# Substitutions in an antibody Fv modelled against a DUF3343 protein

The target is a DUF3343 domain-containing protein from an Oscillospiraceae bacterium.

Target sequence: MQRYCFTFRSITSAMQAQTLLKQAGIPAALMRTPSELRTHGCGYCLSVGEKSYFASESILMQGEKRYQKSYQRTEHGSWQEVEA

Starting Fv, numbered sequentially along each chain: VH: QVQLVQSGAEVKKPGSSVKVSCKASGGTFNGVVFGWVRQAPGQGLEWVGSVVPTLGTANYARKFQGRVTITADKSSNIAYMELTSLRFEDTAVYYCARDPFEVDLDDIDDYVIGAFVWGQGTTVTVSS VL: QSALTQPPSASGSPGQSVTISCTGTYNDDGDFDYVSWYQQHAGKVPKLMIFEVSIRLSGVPDRFSGSKSGNTASLTVSGLQAEDEADYYCSSSDKKLKTLVFGGGTKLTVL

Here is the predicted structure of the unmutated complex.
């Protein structure tokens, strides 16, 4: 059950991030950013499972932060920003 | 990489049916849109229909409604298109195509049909 | 959109710019947010070049650009090269109806 997403401004950066996670054995779903979260410039996201979130965050922050923001899906189906 | 490999060419008589398969590999199958597009000799591209395997419901172009069935087998990662009551004008190359975006299963009305990755095509010839 | 109109042909000399139009039949809100452009060389499988009006796929040269105004989308090919000679199709996806429609195609000739 995938409960987290990382947002991106471009499909290229999202796909590059997906490749990095796949190389680390972490499956990530490429999605259009949920309408609730959609803003100018952040039309794409990678969704990962709860158990993969911190590893994914670590990989995507190495060197430079590759994503804009991350969100957790609540029990009610809405999204809440993950605070650093 | 995502690859779509389609079944081989078919020669069919008018009034018969054809079922074309599309084996997907290298990516997620269940949550993405799979579509079928045909191209008659010397003609343009024509959307036939699409399915999201997890949702199970298909959408069809009005022209094909009643003659086409698009399905997916999640256990084998194969999408199918079956076209019945074949006519001479159904002679075409039939392509399957895949969208890279997974549908949000918590908001199933919020997706768009696209055709990012294409199979090699299956030639269907309808002749007497 | 239920139908998309493209010019049947377009031409230009190497180094010039050519614009191919794609016009829908309905002037509906949000109907043209999901326009894509495909390139098809003779005897080949179509290849997606641009989606969501203006977004180029990785590996597509930046001399290909997309735009829209009202119910008309445009593909512009600048710095025209011989390899750009192909058929070009637009498509429009309707999010509400869950449909996809292709334009009739434009044969681009490089003179």
């Amino acid at each position: 059950m995938q409960r987290y997403c990382f947002t991106f401004r471009s499909i290229t950066s999202a796909m590059q991030a997906q490749t990095l996670l796949k190389q680390a054995g972490i499956p990530a779903a490429l999605m259009r950013t949920p309408s609730e979260l959609r803003t100018h410039g952040c039309g794409y996201c990678l969704s990962v499972g709860e158990k993969s979130y911190f590893a994914s965050e670590s990989i995507l922050m190495q060197g430079e932060k590759r994503y804009q923001k991350s969100y957790q899906r609540t029990e009610h189906g809405s999204w809440q920003e993950v605070e650093a | 990489q995502v690859q779509l490999v389609q079944s081989g060419a078919e020669v069919k008589k008018p009034g018969s049916s054809v079922k074309v398969s599309c084996k997907a590999s290298g990516g997620t199958f269940n949550g993405v849109v799979f579509g079928w597009v045909r191209q008659a000799p010397g003609q343009g591209l024509e959307w036939v229909g699409s399915v999201v395997p997890t949702l199970g419901t298909a959408n069809y172009a009005r022209k094909f409604q009643g003659r086409v069935t698009i399905t997916a087998d999640k256990s084998s990662n194969i999408a199918y298109m079956e076209l019945t009551s074949l006519r001479f004008e159904d002679t075409a190359v039939y392509y399957c195509a895949r969208d890279p975006f997974e549908v949000d299963l918590d908001d199933i009305d919020d997706y768009v049909i696209g055709a990012f990755v294409w199979g090699q095509g299956t030639t269907v010839t309808v002749s007497s | 959109q239920s139908a998309l109109t493209q010019p049947p042909s377009a031409s230009g000399s190497p180094g010039q710019s050519v614009t191919i139009s794609c016009t829908g039949t309905y002037n509906d809100d949000g109907d043209f947010d999901y326009v894509s452009w495909y390139q098809q060389h003779a005897g080949k499988v179509p290849k997606l070049m641009i989606f969501e009006v203006s977004i180029r796929l990785s590996g597509v040269p930046d001399r290909f650009s997309g735009s829209k105004s009202g119910n008309t989308a445009s593909l512009t090919v600048s710095g025209l090269q011989a390899e750009d000679e192909a058929d070009y199709y637009c498509s429009s996806s309707d999010k509400k109806l869950k449909t996809l429609v292709f334009g009739g195609g434009t044969k681009l000739t490089v003179l």

Every structure and outcome here is a computational prediction, with no laboratory measurement behind it.

## Heavy-chain G31->N, P100->L and G114->T

Applied to the starting design, heavy-chain G31->N, P100->L and G114->T are predicted to favor binding. In CDR-H3, P100 meets only target M15, whereas leucine also reaches I11 and L30, and heavy-chain F116 now contacts M15. Fuller coverage of this hydrophobic patch may outweigh the lost salt bridge from heavy-chain D104 to target R73. N31 and T114 make no persistent contact, though their effects are not separable. All three substitutions enter the baseline.

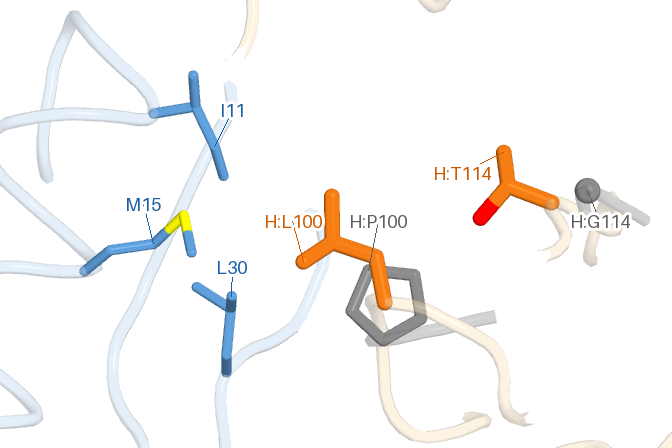
Heavy-chain P100->L and G114->T with target I11, M15 and L30; in close-ups, old side chains are gray, new ones orange and target residues blue. Only one of the repeated predictions is pictured each time, with dashes for its possible hydrogen bonds; the text counts only contacts that most of the models share.

## Heavy-chain F101->H and L105->Y; light-chain F51->A and L57->V

For heavy-chain F101->H and L105->Y with light-chain F51->A and L57->V, the predicted call is much worse. No reliable binding mode emerges. In the baseline, heavy-chain F101 lies against target I11, L30, M31, R32 and Y44, and light-chain framework F51 shares I11 and Y44. Replacing both rings with polar or small side chains plausibly dismantles this cluster; the other two positions have little or no contact.

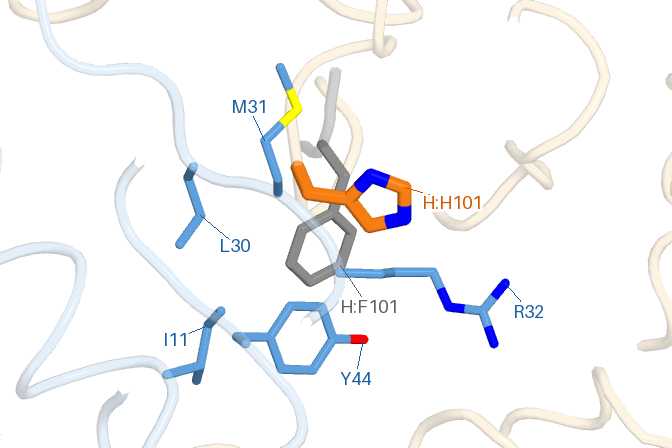
Heavy-chain F101->H with target I11, L30, M31, R32 and Y44.

## Heavy-chain F101->I, E102->Q, D104->Y and L105->V

This candidate carries heavy-chain F101->I, E102->Q, D104->Y and L105->V, and the computed verdict is strongly destabilizing for binding. The complex cannot be placed with confidence. Baseline residues F101, E102 and D104 run along the target strand from A29 to R32, with E102 hydrogen-bonded backbone to backbone with L30. Removing the ring and both charges together may unseat the loop.

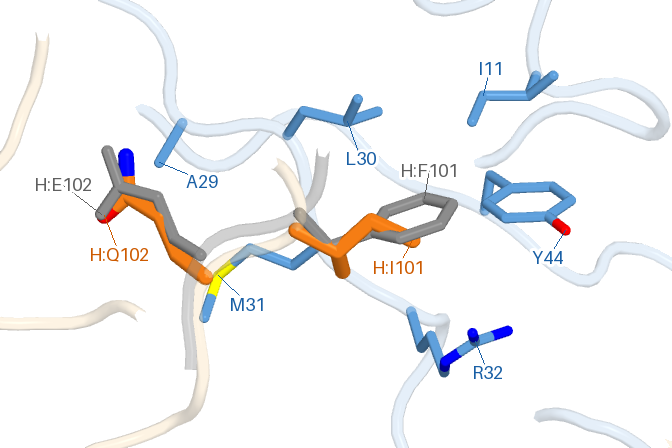
Heavy-chain F101->I and E102->Q with target I11, A29 to R32, and Y44.

## Heavy-chain L100->I, D104->E and F116->N; light-chain Y34->D

Applied to the baseline, heavy-chain L100->I, D104->E and F116->N with light-chain Y34->D are predicted to disfavor binding. I100 only grazes target L30, and N116 leaves M15. E104 keeps target M31 and adds a salt bridge to R73, while light-chain position 34 stays out of contact. The added charge pairing apparently fails to offset the lost hydrophobic packing.

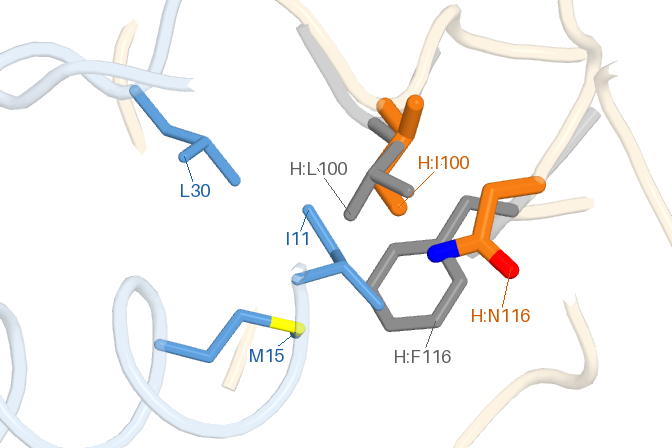
Heavy-chain L100->I and F116->N with target I11, M15 and L30.

## Heavy-chain G26->D, L100->F and D104->V

For heavy-chain G26->D, L100->F and D104->V, the modelled call is worse. The pose shifts, and F100 retains target L30 but not I11 or M15, suggesting that the larger ring fits poorly. D26 in CDR-H1 loses glycine's backbone hydrogen bond to target K22, while V104 still meets M31. Contacts gained at target R32 and R73 do not appear to compensate.

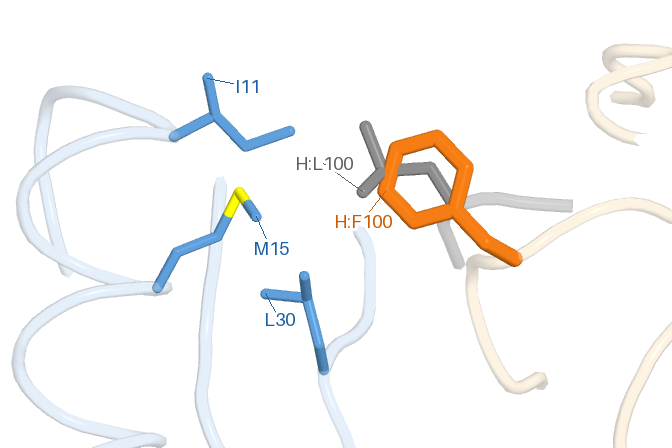
Heavy-chain L100->F with target I11, M15 and L30.

## Heavy-chain E102->V and D104->S; light-chain E52->L and S58->T

Combining heavy-chain E102->V and D104->S with light-chain E52->L and S58->T draws a predicted verdict of strongly destabilizing. The modelled placement is unreliable. Three carboxylates disappear from an arginine-bearing surface, including light-chain E52 in CDR-L2, whose salt bridge to target R32 leucine cannot reproduce. Lost charge complementarity is a likely cause, since light-chain S58 only brushes target T12.

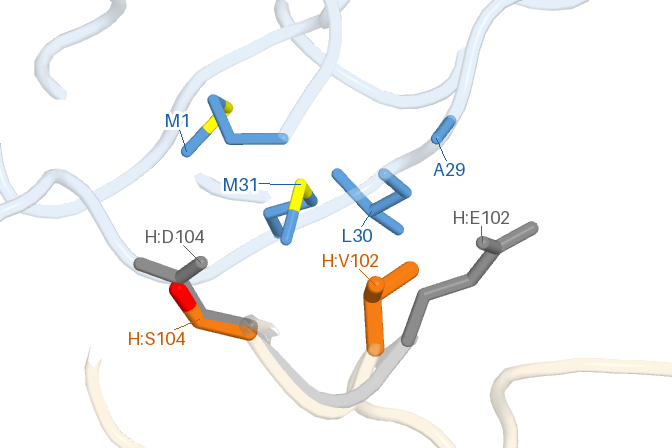
Heavy-chain E102->V and D104->S, laid onto the earlier design's pose, with target M1, A29, L30 and M31.

## Heavy-chain E102->Q and V112->A; light-chain E52->Q

Introducing heavy-chain E102->Q and V112->A with light-chain E52->Q is predicted to disfavor binding strongly. Heavy-chain Q102 preserves the contacts with target A29 and L30, and A112, like valine, scarcely reaches R32. Light-chain Q52 holds target R32 by a hydrogen bond instead of a salt bridge. Because the amides keep the shape of glutamate, the missing charges are the likeliest explanation.

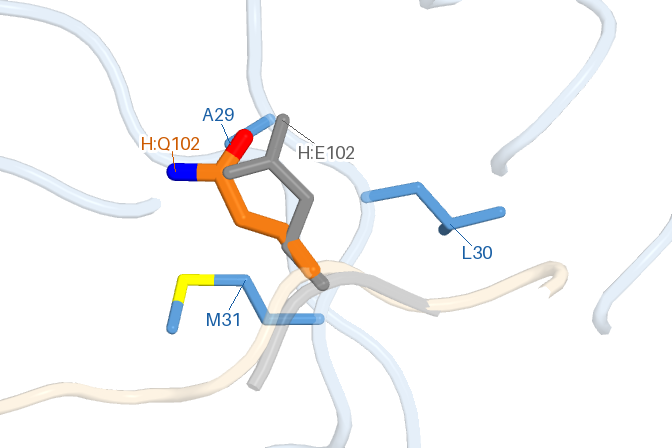
Heavy-chain E102->Q with target A29, L30 and M31.

## Heavy-chain L100->I and F101->Y; light-chain F51->N

For heavy-chain L100->I and F101->Y with light-chain F51->N, the computed call is much worse. Heavy-chain I100 keeps only target I11, Y101 loses I11, and light-chain N51 leaves both I11 and Y44. Outlying contacts with target M15, K22 and R73 also lapse. The hydrophobic cluster seems to tolerate this added polarity and altered branching poorly.

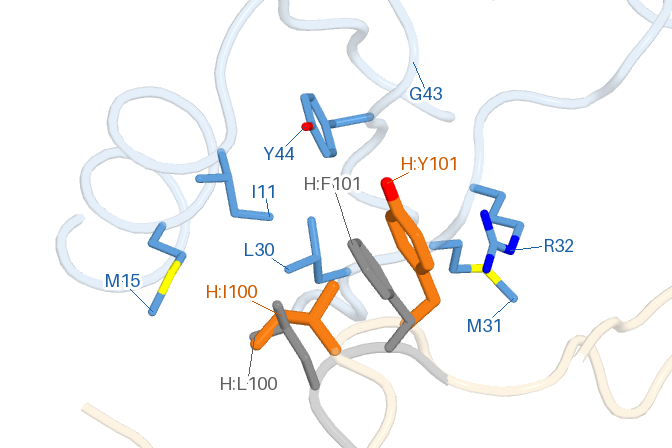
Heavy-chain F101->Y and L100->I with target I11, M15, L30 to R32, G43 and Y44.

## Heavy-chain D106->L and F116->Y; light-chain F51->T

With heavy-chain D106->L and F116->Y plus light-chain F51->T, the predicted verdict is destabilizing for binding. Heavy-chain L106 exchanges a salt bridge with target R73 for packing against it, and Y116 retains M15. Light-chain T51 no longer reaches target I11 or Y44. That missing ring may account for the decline, although no substitution is isolated.

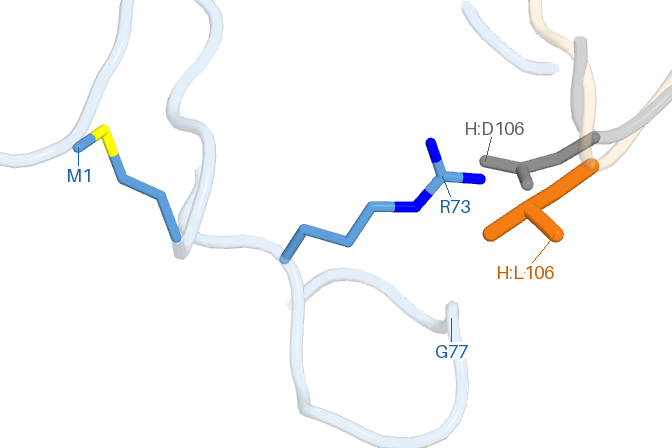
Heavy-chain D106->L with target M1, R73 and G77.

## Heavy-chain L105->E, D106->L and I113->M; light-chain E52->D

Applied to the baseline, heavy-chain L105->E, D106->L and I113->M with light-chain E52->D are predicted to favor binding. Whereas heavy-chain L105 merely skims target M1, E105 packs and hydrogen-bonds with Q2, which the heavy-chain V103 backbone also engages. L106 rests on target R73 as heavy-chain D104 regains its salt bridge there, and M113 remains out of contact. Light-chain D52 keeps the bridge to target R32 and hydrogen-bonds to Y44.

The polar anchor at the target's N-terminus may outweigh the contacts lost at M15 and K22. All four substitutions carry forward.

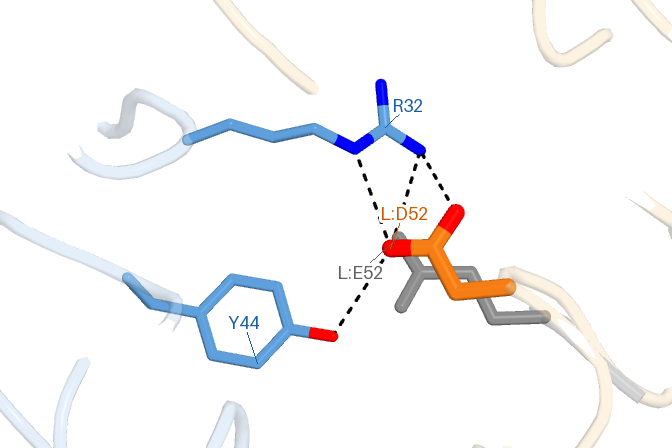
Light-chain E52->D with target R32 and Y44.

## Heavy-chain F101->I

For heavy-chain F101->I alone, the predicted call is much worse. Isoleucine touches the same target residues, yet heavy-chain L100 loses target L30, and the V103 and E105 backbones release Q2. Hydrophobicity alone appears insufficient: the flat phenyl ring may position the surrounding loop.

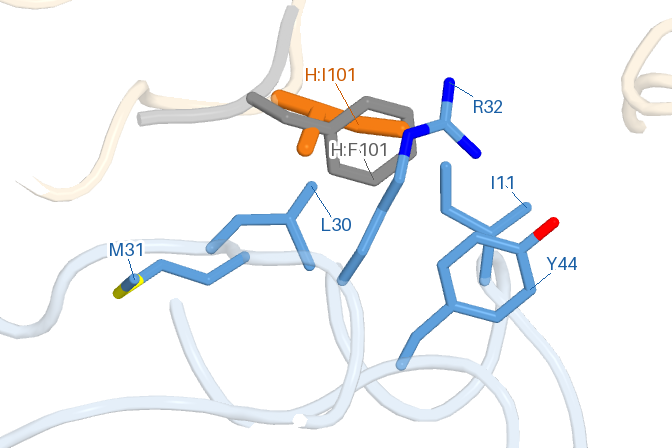
Heavy-chain F101->I with target I11, L30, M31, R32 and Y44.

## Light-chain I55->L

The change here is light-chain I55->L, and the computed verdict is strongly destabilizing for binding. This CDR-L2 residue trades marginal contact with target I11 and Y44 for marginal contact with G43. The heavy-chain backbone hydrogen bonds to target Q2 are lost, hinting at a wider displacement, but the local contacts do not explain so large an effect.

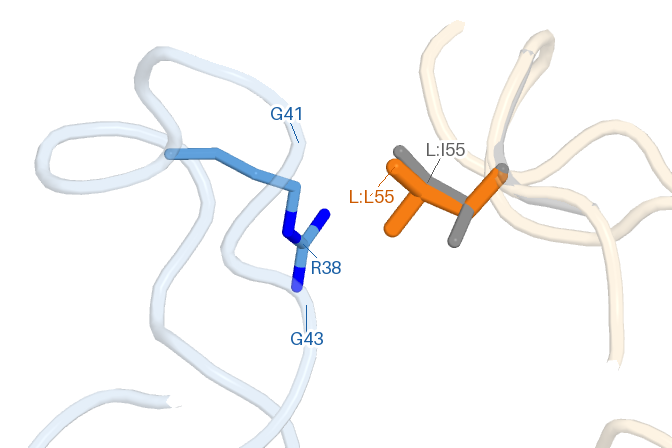
Light-chain I55->L, with the old binder laid onto the new pose, beside target R38, G41 and G43.

## Heavy-chain E102->L

On its own, heavy-chain E102->L is predicted to disfavor binding strongly. Leucine retains target A29 and the backbone pairing with L30, and even adds M31, but the heavy-chain backbone bonds to Q2 disappear. Together with the glutamine and valine candidates, this suggests that the carboxylate matters, perhaps through longer-range attraction or loop shape, since it forms no modelled salt bridge with the target.

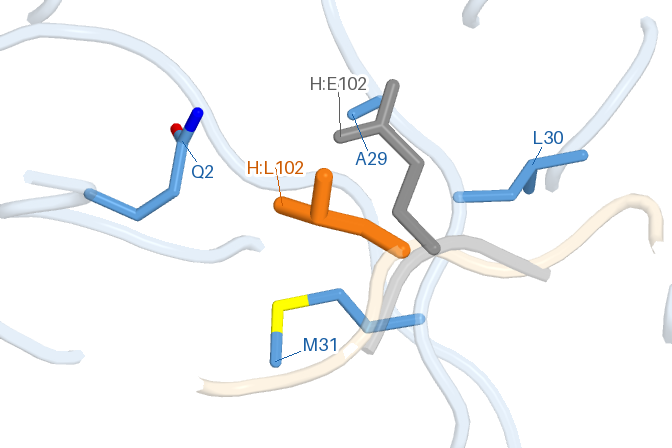
Heavy-chain E102->L with target Q2, A29, L30 and M31.

## Light-chain D52->E

For the reversion light-chain D52->E, the predicted call is no appreciable difference. Either acid forms the salt bridge to target R32 and the hydrogen bond to Y44, although light-chain Y34 loses contact with R32. Charge seems to matter more than length, so the earlier gain probably comes from the accompanying heavy-chain substitutions. The baseline keeps D52.

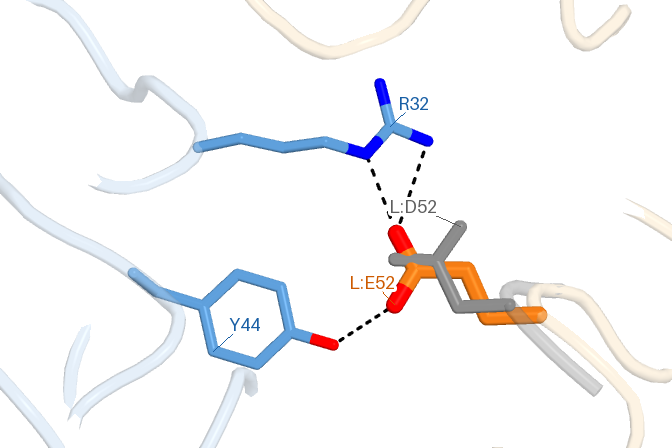
Light-chain D52->E with target R32 and Y44.

## Heavy-chain A115->L

This candidate carries heavy-chain A115->L, and the predicted verdict is stabilizing for binding. Neither side chain persistently touches the target, so the contacts offer no explanation. Leucine might support the base of CDR-H3 from within the antibody. L115 joins the baseline.

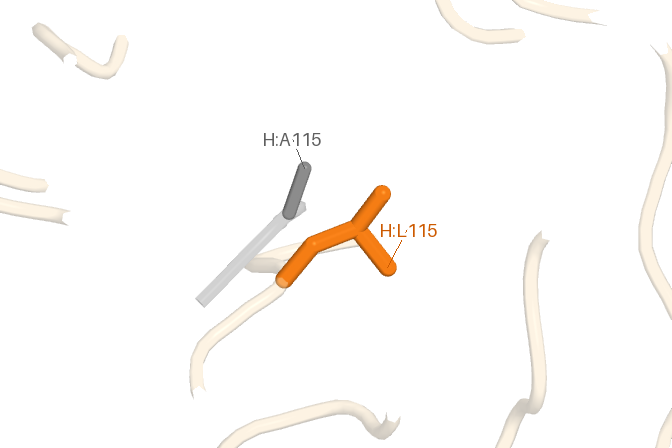
Heavy-chain A115->L, with no target residue close enough to be drawn.

## Heavy-chain L100->H, F101->Y and F116->Q

Applied to the baseline, heavy-chain L100->H, F101->Y and F116->Q are predicted to disfavor binding strongly. No dependable pose results. In the baseline, L100 covers target L30, F101 fills the central site, and F116 again meets M15. Each substitution brings a polar group to a largely nonpolar surface, where burial without a hydrogen-bond partner would probably be costly.

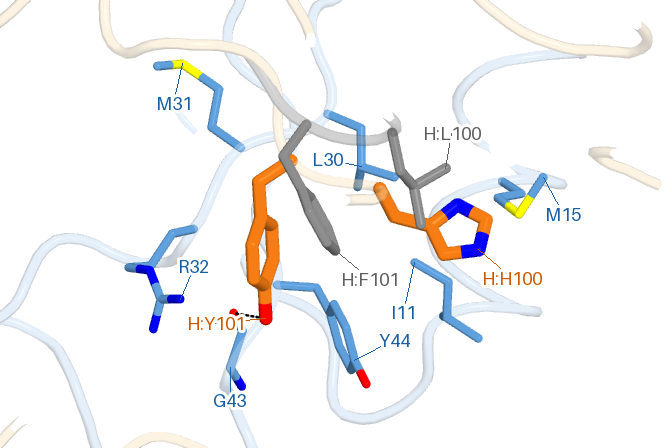
Heavy-chain F101->Y and L100->H with target I11, M15, L30 to R32, G43 and Y44.

## Heavy-chain D104->R

For heavy-chain D104->R, the modelled call is much worse. Arginine keeps target M31, reaches P34 and forms a salt bridge with E36, but gives up the one with R73. Contacts from heavy-chain V103 and E105 to target Q2 are also lost. The new ion pair apparently cannot replace an arrangement that holds the loop near R73 and Q2.

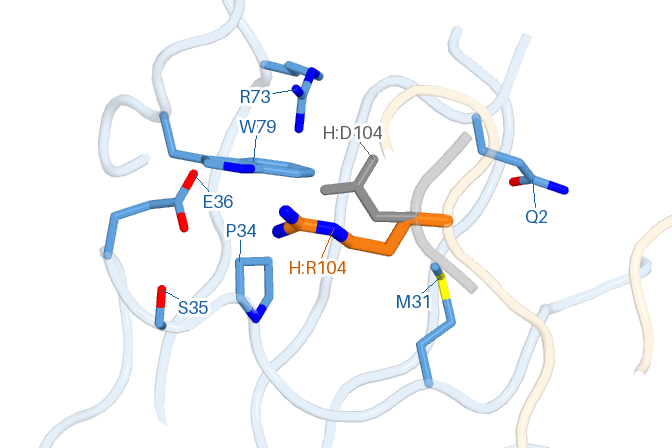
Heavy-chain D104->R with target Q2, M31, P34 to E36, R73 and W79.

## Heavy-chain N31->E, F101->Q and F116->Y

With heavy-chain N31->E, F101->Q and F116->Y, the computed verdict is strongly destabilizing for binding. The Fv finds no well-defined placement. Baseline N31 only skirts target Q2, and tyrosine at 116 preserves the M15 contact in an earlier candidate. Suspicion therefore falls mainly on flexible, polar Q101 replacing the central ring.

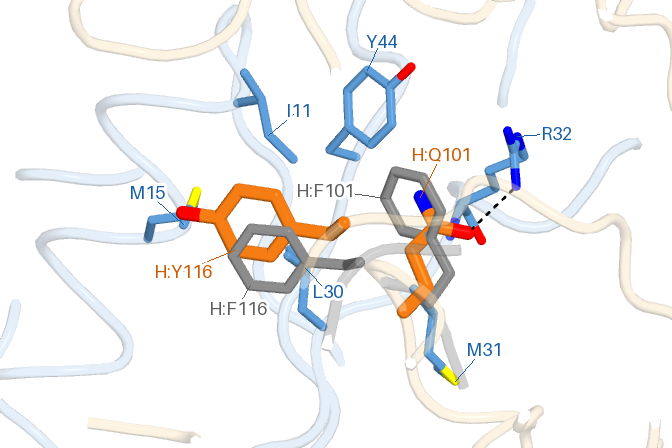
Heavy-chain F101->Q and F116->Y with target I11, M15, L30 to R32, and Y44.

## Final design and target preferences

The best design is the baseline established by heavy-chain A115->L. It also carries heavy-chain G31->N, P100->L, L105->E, D106->L, I113->M and G114->T, and light-chain E52->D. Its interface is confidently modelled, and its predicted binding is far better than that of the starting Fv.

Final sequence: VH: QVQLVQSGAEVKKPGSSVKVSCKASGGTFNNVVFGWVRQAPGQGLEWVGSVVPTLGTANYARKFQGRVTITADKSSNIAYMELTSLRFEDTAVYYCARDLFEVDELDIDDYVMTLFVWGQGTTVTVSS VL: QSALTQPPSASGSPGQSVTISCTGTYNDDGDFDYVSWYQQHAGKVPKLMIFDVSIRLSGVPDRFSGSKSGNTASLTVSGLQAEDEADYYCSSSDKKLKTLVFGGGTKLTVL

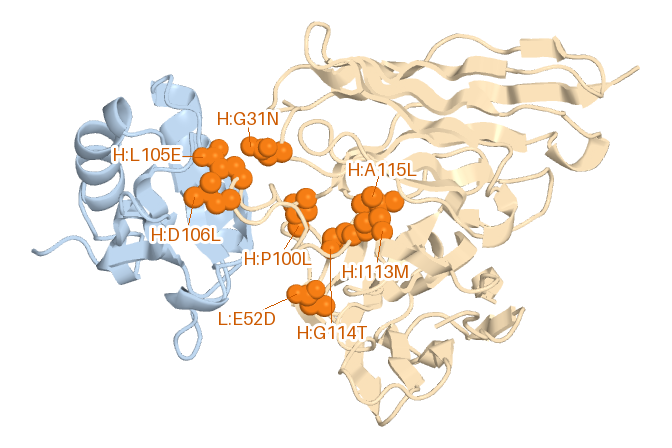
The whole final complex, with the target pale blue, the binder pale orange and side chains that differ from the start as orange spheres.

The predictions favor a hydrophobic center over target I11, M15, L30 and Y44. Phenylalanine at heavy-chain 101 is its key residue, supported by heavy-chain L100 and F116 and by light-chain F51 and I55. Around it they favor acids: heavy-chain E102 along the target strand, D104 against target R73, E105 at Q2, and either aspartate or glutamate at light-chain 52 against R32. Heavy-chain L106 is accommodated on target R73, and L115 helps without direct contact.

The predictions disfavor polar or smaller replacements for the central rings, neutralizing heavy-chain 102 or light-chain 52, and a positive charge at heavy-chain 104. Even swapping isoleucine for leucine at light-chain 55 is costly, and an added contact is a poor trade when the loop's backbone hydrogen bonds to target Q2 are lost.